Mutating a minibinder against a MADF domain-containing protein

The residue that gives this site its character is a lysine in a loop of the target, close to a helical arginine. Together they form a positively charged patch, and nonpolar side chains lie nearby. The target is a MADF domain-containing protein, and the binder is a 72-residue minibinder.

Target sequence: MSSKLFDTIEFLKSYEEHPCLWNKTIPDFHNRLKRDAAEEQLLPISGLANIKELHAKIRSIRGTYNQEVAKINKSMRTGSGTSDIYKPKLQWFSYADSFLRKNVDLNMQTESNLVS

Starting binder sequence: SNDEALQLLFELDRADDRAFGLDPDPKDPDAGMTIEEAKARIRRIFARLDREFPEHAAVIELLKRGILPGLQ

Here is the predicted structure of the unmutated complex.
């Protein structure tokens, strides 16, 4: 019997291929036709039962990612070196950060801004 | 501060979801907000970001490019 556990990294790989679902800086993000088409492609890959569950999963991933970014940013202002910077424990954080950062990066502080 | 700017971006995210019907969280404290109220909130957040965080203008403009055309 195989457990149908959700594989977040495999989901993120597919999710990344649909920028209209995550990139708030492009007009397609608000294009309902393109979003609906992307969700129809993503849903069977996700293994989730319906679009409602897909939306909830995306919101959960985005919310958790945003919380981790906030922890990193706070630690960068109080840390005395790179070893004091908060390091997310989520296995999928670094993969999500490779593309979701665009929505939250105000001045590239999460890129270890050493000159400031 | 960057924390204040980040919290404004999270508020923007929630208002944007409401304004464009992107499955807003029903537990969102703004759940009773109409679409037009959400659009007005988006405009106020951008005005505050422009005024208080001019050092982030490049990122703010990228976000405006994605959000503002749909508010018309």
């Amino acid at each position: 019997m195989s457990s149908k556990l959700f594989d977040t990294i495999e989901f993120l790989k597919s999710y990344e291929e649909h920028p209209c679902l995550w990139n708030k800086t492009i007009p397609d993000f608000h294009n309902r036709l393109k979003r609906d088409a992307a969700e129809e492609q993503l849903l069977p890959i996700s293994g989730l039962a319906n679009i409602k569950e897909l939306h909830a999963k995306i919101r959960s991933i985005r919310g958790t990612y945003n919380q981790e970014v906030a922890k990193i940013n706070k630690s960068m202002r109080t840390g005395s070196g790179t070893s004091d910077i908060y390091k997310p424990k989520l296995q999928w954080f670094s993969y999500a950060d490779s593309f979701l950062r665009k929505n939250v990066d105000l001045n590239m502080q999460t890129e270890s801004n050493l000159v400031s | 501060s960057n924390d204040e700017a980040l919290q404004l971006l999270f508020e923007l995210d929630r208002a944007d979801d409401r304004a464009f019907g992107l499955d807003p969280d029903p537990k969102d404290p703004d759940a009773g907000m109409t679409i037009e109220e959400a659009k007005a909130r988006i405009r106020r957040i951008f005005a505050r970001l422009d005024r208080e965080f001019p050092e982030h203008a490049a990122v703010i403009e990228l976000l405006k490019r994605g959000i503002l055309p749909g508010l018309q």

The lysine is target Lys24 and the arginine is target Arg62. In the starting model, Asp13 in the binder's first helix formed salt bridges with both, while Asp16 paired with Lys24 and hydrogen-bonded to target His30. Leu6, Leu9 and Phe10 on the same helix lay against target Ala70, Leu106 and Asn66. The binder's third helix added Val59, against target Asp105 and Leu106, and Leu62, against target Thr25.

The structures are all computed models, and whether a substitution strengthened, weakened or preserved binding was also judged by computation, not by experiment. Each mutant was compared with the best design so far, the baseline, and replaced it only when predicted to bind better.

1. The first mutant combined asparagine 2 to serine with aspartate 13 to tyrosine, both in the first helix. If tested, it should come out far behind the baseline. Asn2 had only grazed target Arg77, whereas Asp13 bridged target Lys24 and Arg62. The mutant gave no reliable bound model, so its new contacts are unknown. Tyrosine probably fails here because it has no negative charge to offer two basic residues. The starting design remained the baseline.

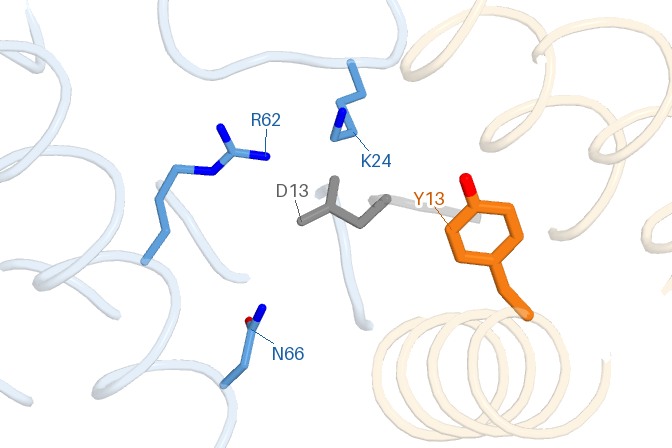
Close-up of aspartate 13 to tyrosine, laid onto the earlier design's pose, with the old side chain gray, the new one orange, and target Lys24, Arg62 and Asn66 blue. Dashes in these pictures mark polar contacts in a single prediction; the text follows the consensus of the predictions, so the two can differ.

2. The next mutant carried leucine 9 to arginine, in the first helix, and leucine 63 to histidine, in the third. Relative to the baseline, the pair was predicted to disfavor complex formation. Leu9 had rested on target Leu106, and Leu63 had made light contact with target Lys24, Thr25 and Asn103. No trustworthy pose emerged for the mutant. A charged arginine is likely a poor partner for nonpolar Leu106. Neither substitution was kept.

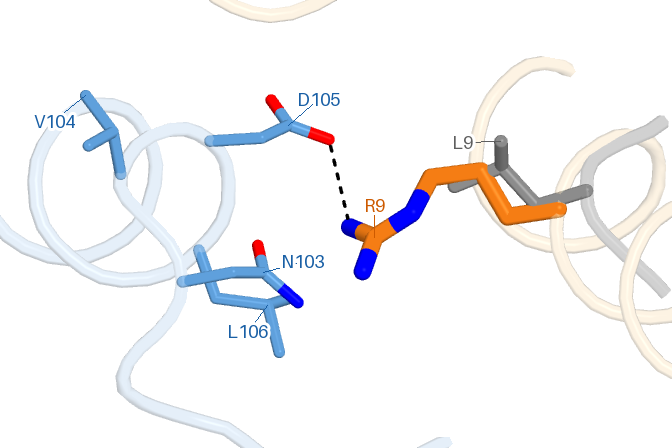
Close-up of leucine 9 to arginine, with target Asn103, Val104, Asp105 and Leu106.

3. This mutant joined aspartate 13 to tryptophan with valine 59 to aspartate, at the third helix. Under these substitutions, predicted binding to the target was far worse. Asp13 had bridged target Lys24 and Arg62, and Val59 had lain against target Asp105 and Leu106; what replaced those contacts could not be modelled with confidence. Charge may explain the loss, since tryptophan cannot pair with the basic residues and Asp59 would bring a second acid toward Asp105. The baseline stood.

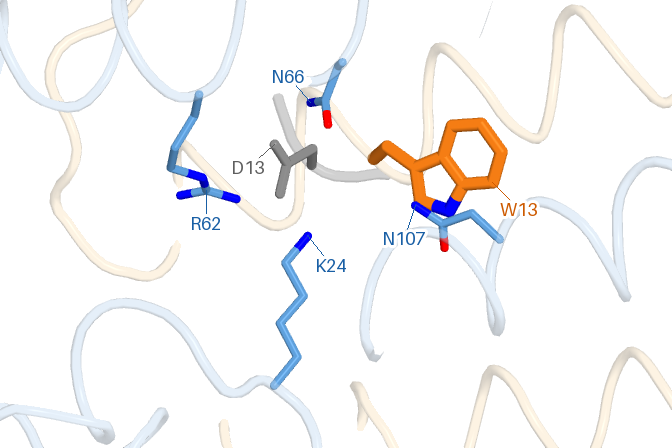
Close-up of aspartate 13 to tryptophan, with target Lys24, Arg62, Asn66 and Asn107.

4. Here aspartate 13 to alanine was paired with aspartate 16 to glutamate, one helical turn away. Binding was again assessed by computation, and the result was a large predicted loss relative to the baseline. Asp13 had its two salt bridges, and Asp16 had paired with target Lys24 and touched target His30. The mutant's own contacts were unresolved. Alanine removes the charge at 13 while glutamate keeps one at 16, so the loss at 13 may matter more, though the pairing cannot prove it. Both substitutions were dropped.

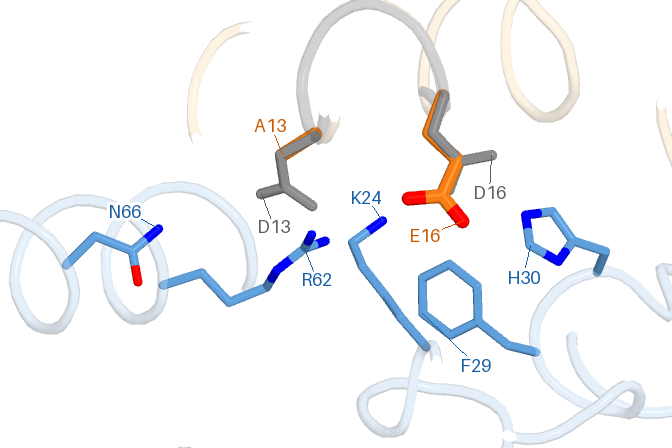
Close-up of aspartate 13 to alanine and aspartate 16 to glutamate, laid onto the earlier design's pose, with target Lys24, Phe29, His30, Arg62 and Asn66.

5. This mutant had leucine 6 to alanine and aspartate 16 to asparagine, both in the first helix. In the model, the binder's hold on the target was much weaker. Leu6 had covered target Ala70, and Asp16 had served Lys24 and His30 as before. Once more, no dependable pose was available. Alanine offers less nonpolar surface than leucine, which may account for part of the loss; the share due to asparagine cannot be separated. The baseline was unchanged.

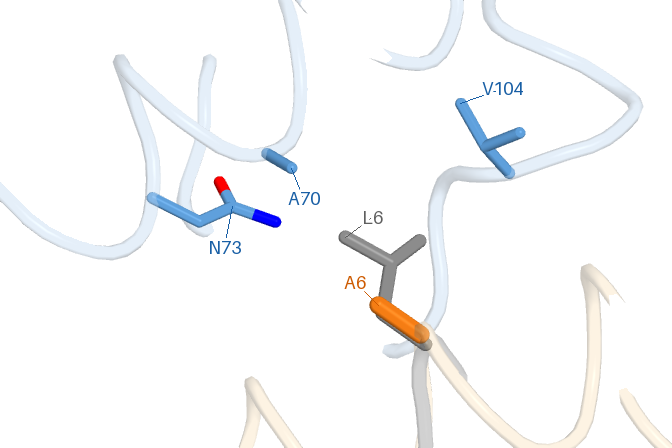
Close-up of leucine 6 to alanine, laid onto the earlier design's pose, with target Ala70, Asn73 and Val104.

6. Next came phenylalanine 20 to tyrosine, near the end of the first helix, with histidine 56 to glutamate, in the loop before the third. It would seem from the predictions that the pair leaves affinity for the target far lower. Phe20 had sat on target His30, with its backbone hydrogen-bonded to target Arg32, and His56 had touched target Leu106. The mutant's pose was too uncertain to read. A charged glutamate probably suits Leu106 poorly. Neither change was retained.

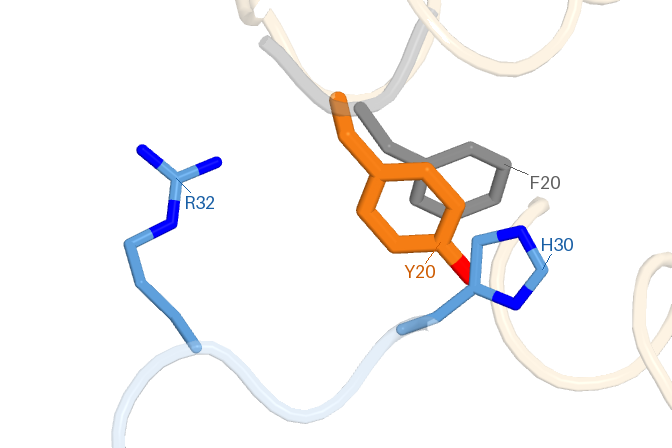
Close-up of phenylalanine 20 to tyrosine, laid onto the earlier design's pose, with target His30 and Arg32.

7. This mutant combined aspartate 16 to alanine with aspartate 30 to glutamate, in the loop after the first helix. If tested, it should come out far ahead of the baseline. Asp16 gave up its salt bridge to target Lys24 and its contacts with His30, and Ala16 settled against target Phe29 instead. Residue 30, previously without a steady partner, formed a salt bridge with target Arg59. Asn2 and Ala5 also reached target Leu106. A small nonpolar side chain beside Phe29 and a longer acid near Arg59 are both plausible contributors, but they were not tested apart. Both entered the new baseline.

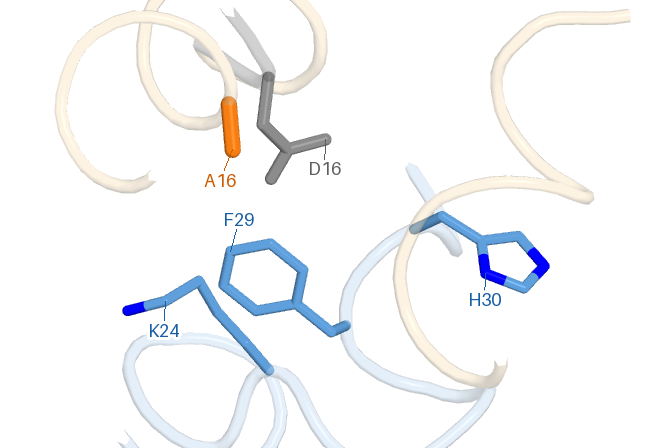
Close-up of aspartate 16 to alanine, with target Lys24, Phe29 and His30.

8. On that baseline, phenylalanine 10 to methionine was made together with glycine 21 to aspartate, just past the first helix. Relative to the baseline, the mutant was predicted to favor complex formation. Phe10 had lain against target Asn66, Ala70 and Val104; Met10 kept the last two and exchanged Asn66 for Val69. Gly21 had made only slight contact, whereas Asp21 formed a salt bridge with target Arg59. Opposite charges offer a simple rationale for the latter, though the gain belongs to the pair. Both substitutions were adopted.

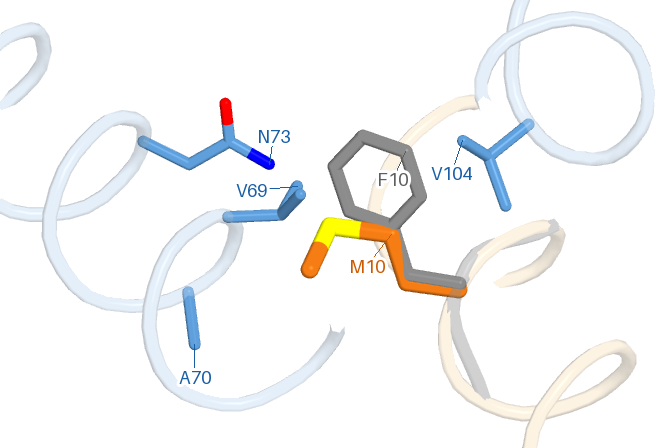
Close-up of phenylalanine 10 to methionine, with the old binder laid onto the new pose, and target Val69, Ala70, Asn73 and Val104.

9. The next mutant had aspartate 13 to glutamate and arginine 14 to alanine. Under these substitutions, binding to the target was predicted to be worse. Glu13 kept the salt bridge with target Lys24 and gained target Lys102, but lost contact with Val104. Arg14 had done little beyond brushing target Asn66, and Ala14 did nothing steady. Contacts from Asn2 and Ala5 to target Leu106 also disappeared. The longer acid may simply fit less well than aspartate. The baseline kept Asp13 and Arg14.

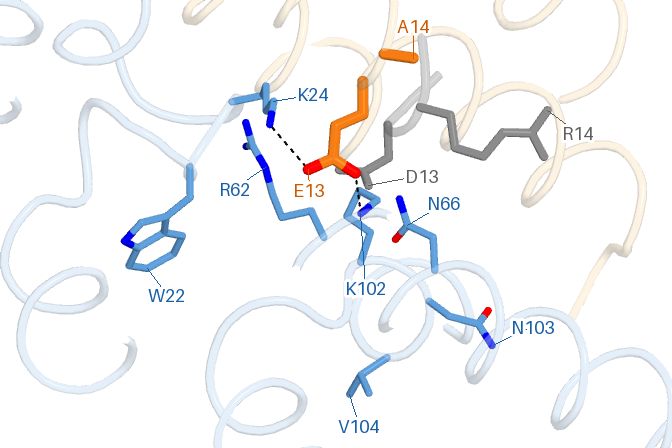
Close-up of aspartate 13 to glutamate and arginine 14 to alanine, with target Trp22, Lys24, Arg62, Asn66, Lys102, Asn103 and Val104.

10. Two neighbors on the third helix changed here: leucine 62 to isoleucine and leucine 63 to valine. The computed result for binding was a large loss relative to the baseline. Ile62 still rested on target Thr25, as Leu62 had. Leu63 had been firmly against target Lys24 and Thr25, while Val63 made only faint contact there. Valine's smaller side chain may leave that surface poorly covered. Both leucines stayed.

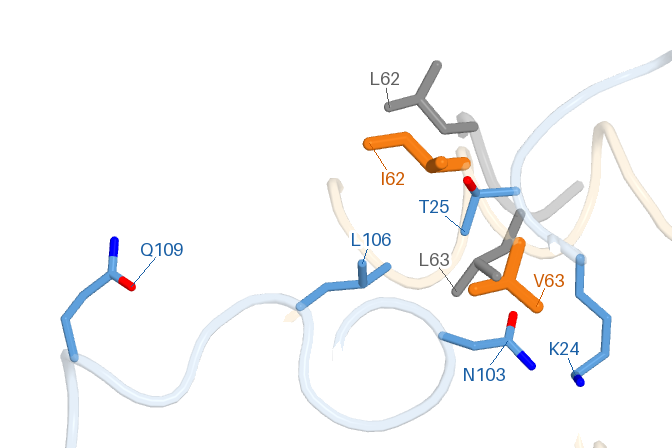
Close-up of leucine 63 to valine and leucine 62 to isoleucine, with target Lys24, Thr25, Asn103, Leu106 and Gln109.

11. Phenylalanine 20 to tyrosine returned, now with leucine 63 to aspartate. In this mutant, the binder's predicted hold on the target was much weaker. The modelled pose shifted: Tyr20 left target Phe29 and His30 for Gly63, and its backbone hydrogen bond moved from target Arg35 to Arg62. Asp63 found no steady partner where Leu63 had met Lys24 and Thr25. Replacing a nonpolar side chain with a charged one may have cost that contact. The baseline was left as it was.

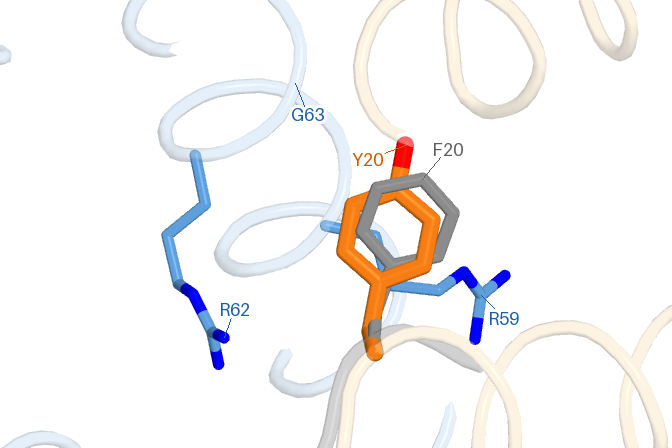
Close-up of phenylalanine 20 to tyrosine, with the old binder laid onto the new pose, and target Arg59, Arg62 and Gly63.

12. This mutant carried leucine 9 to methionine and proline 69 to serine, near the end of the third helix. It would seem from the predictions that the pair leaves affinity for the target far lower. Yet Met9 kept target Val104 and Leu106 and added Asp105, while Ser69 replaced proline's contact with target His30 by a hydrogen bond. Binder Asp23 did lose target His55, but the contacts do not convincingly explain so large a drop. Leu9 and Pro69 remained.

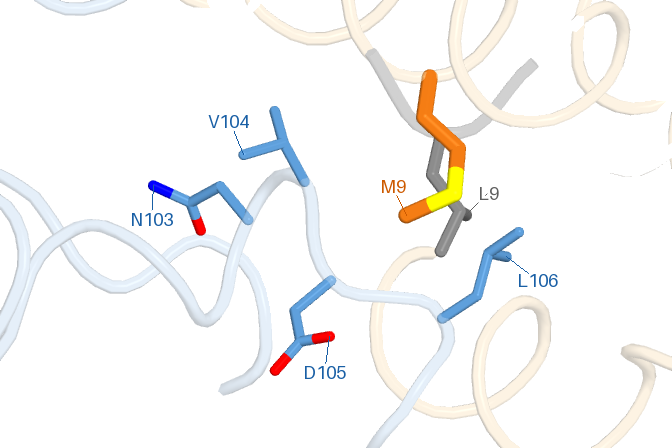
Close-up of leucine 9 to methionine, with target Asn103, Val104, Asp105 and Leu106.

13. Arginine 14 to glutamine was combined with aspartate 17 to asparagine, both in the first helix. If tested, the mutant should come out behind the baseline. Residue 14 grazed target Asn66 before and after. Asp17 had formed salt bridges with target Lys24 and Arg62; Asn17 merely lay against Arg62. Losing a negative charge beside two basic residues is the likely problem. Neither substitution was accepted.

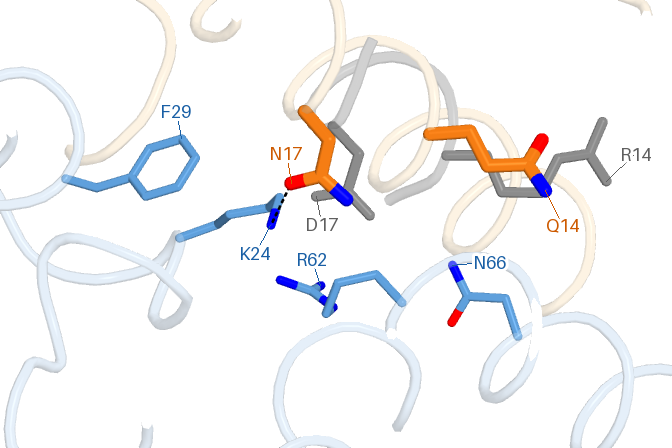
Close-up of aspartate 17 to asparagine and arginine 14 to glutamine, with target Lys24, Phe29, Arg62 and Asn66.

14. Proline 29 to alanine, in the loop, was tried with arginine 65 to threonine, on the third helix. Relative to the baseline, the mutant was predicted to disfavor complex formation. Residue 29 had no steady target contact in either version. Thr65 kept the backbone hydrogen bond to target His30 and even gained target Pro27. The contacts therefore give no reason for the loss. The baseline was not altered.

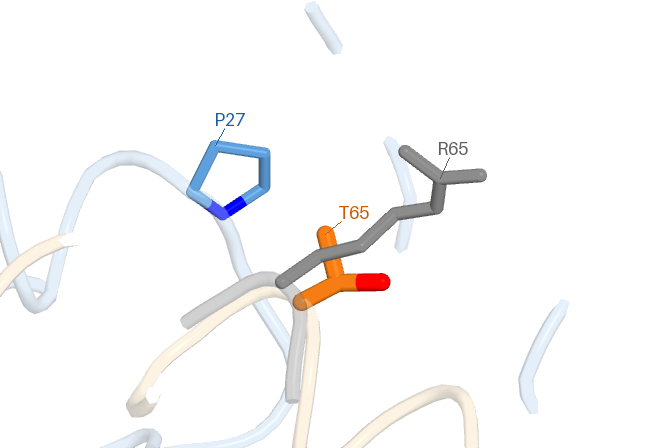
Close-up of arginine 65 to threonine, with target Pro27.

15. Here phenylalanine 20 to leucine accompanied leucine 62 to arginine. Under these substitutions, predicted binding to the target was worse. Leu20 held target Phe29 and gained Arg35, but lost His30. The binder's new Arg62 kept target Thr25, added Met108 and formed a salt bridge with Glu111. Those gains did not rescue the mutant, perhaps because leucine lacks the aromatic ring that had faced His30. Phe20 and Leu62 were kept.

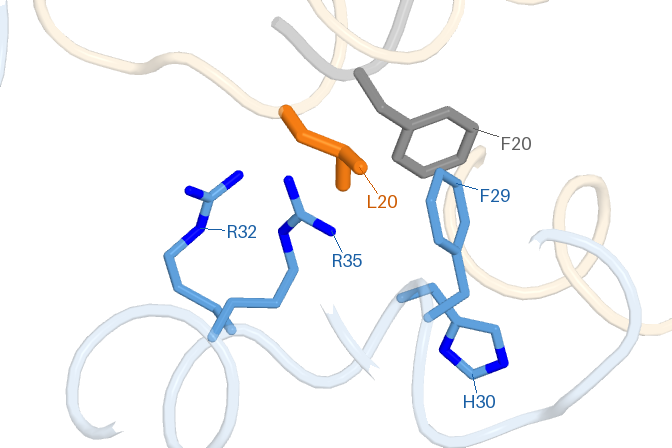
Close-up of phenylalanine 20 to leucine, with target Phe29, His30, Arg32 and Arg35.

16. This mutant paired leucine 6 to phenylalanine with valine 59 to lysine. The computed result for binding was a gain over the baseline. Leu6 had touched target Leu106; Phe6 instead lay against target Val69, Asn73 and Val104. Val59 had made only marginal contact with Leu106, whereas the Lys59 side chain hydrogen-bonded to the backbone of target Lys102 and Asp105 and rested on Met108. Lysine's longer, polar side chain plausibly makes that reach possible, but the two changes were not separated. Both were carried into the design.

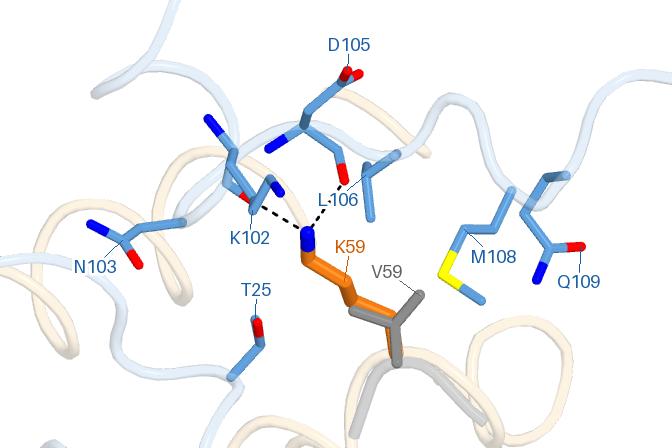
Close-up of valine 59 to lysine, with target Thr25, Lys102, Asn103, Asp105, Leu106, Met108 and Gln109.

That mutant was the best overall, predicted to bind far better than the start. It carries phenylalanine 6, methionine 10, alanine 16, aspartate 21, glutamate 30 and lysine 59.

Final binder sequence: SNDEAFQLLMELDRAADRAFDLDPDPKDPEAGMTIEEAKARIRRIFARLDREFPEHAAKIELLKRGILPGLQ

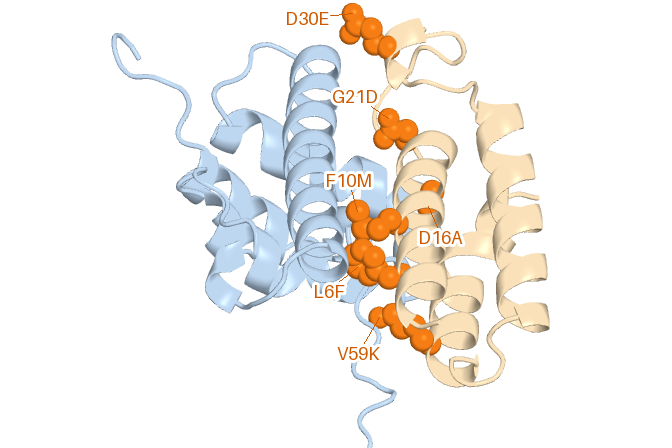
The whole final complex, target pale blue and binder pale orange, with the side chains that differ from the start as orange spheres.

For this target, the predictions favor a first helix that is acidic on one side and nonpolar on another. Aspartate at 13 and 17 faces target Lys24 and Arg62. Every replacement tried at 13 (tyrosine, tryptophan, alanine, glutamate) fell in a losing mutant, as did asparagine at 17. Position 16 differs: alanine appeared in a winning pair, glutamate and asparagine in losing ones. Nonpolar side chains suit positions 6, 9 and 10, with phenylalanine, leucine and methionine in the final design. Phenylalanine is favored at 20, where tyrosine and leucine both appeared in losing mutants.

On the third helix, leucine is favored at 62 and 63 over every substitute tried, and lysine at 59, where it can reach the target's backbone; aspartate there was part of a losing pair. Acids in the loop after the first helix suit target Arg59, although the partner varies: Glu30 and Asp21 paired with it in earlier models, Asp23 and Asp28 in the last. The main things to avoid are neutralizing 13 or 17, shrinking residue 6 to alanine, and placing charge at 9 or 63. Since substitutions were always made in pairs, each of these lessons is a lead, not a proof, and the losses involving positions 65 and 69 remain unexplained.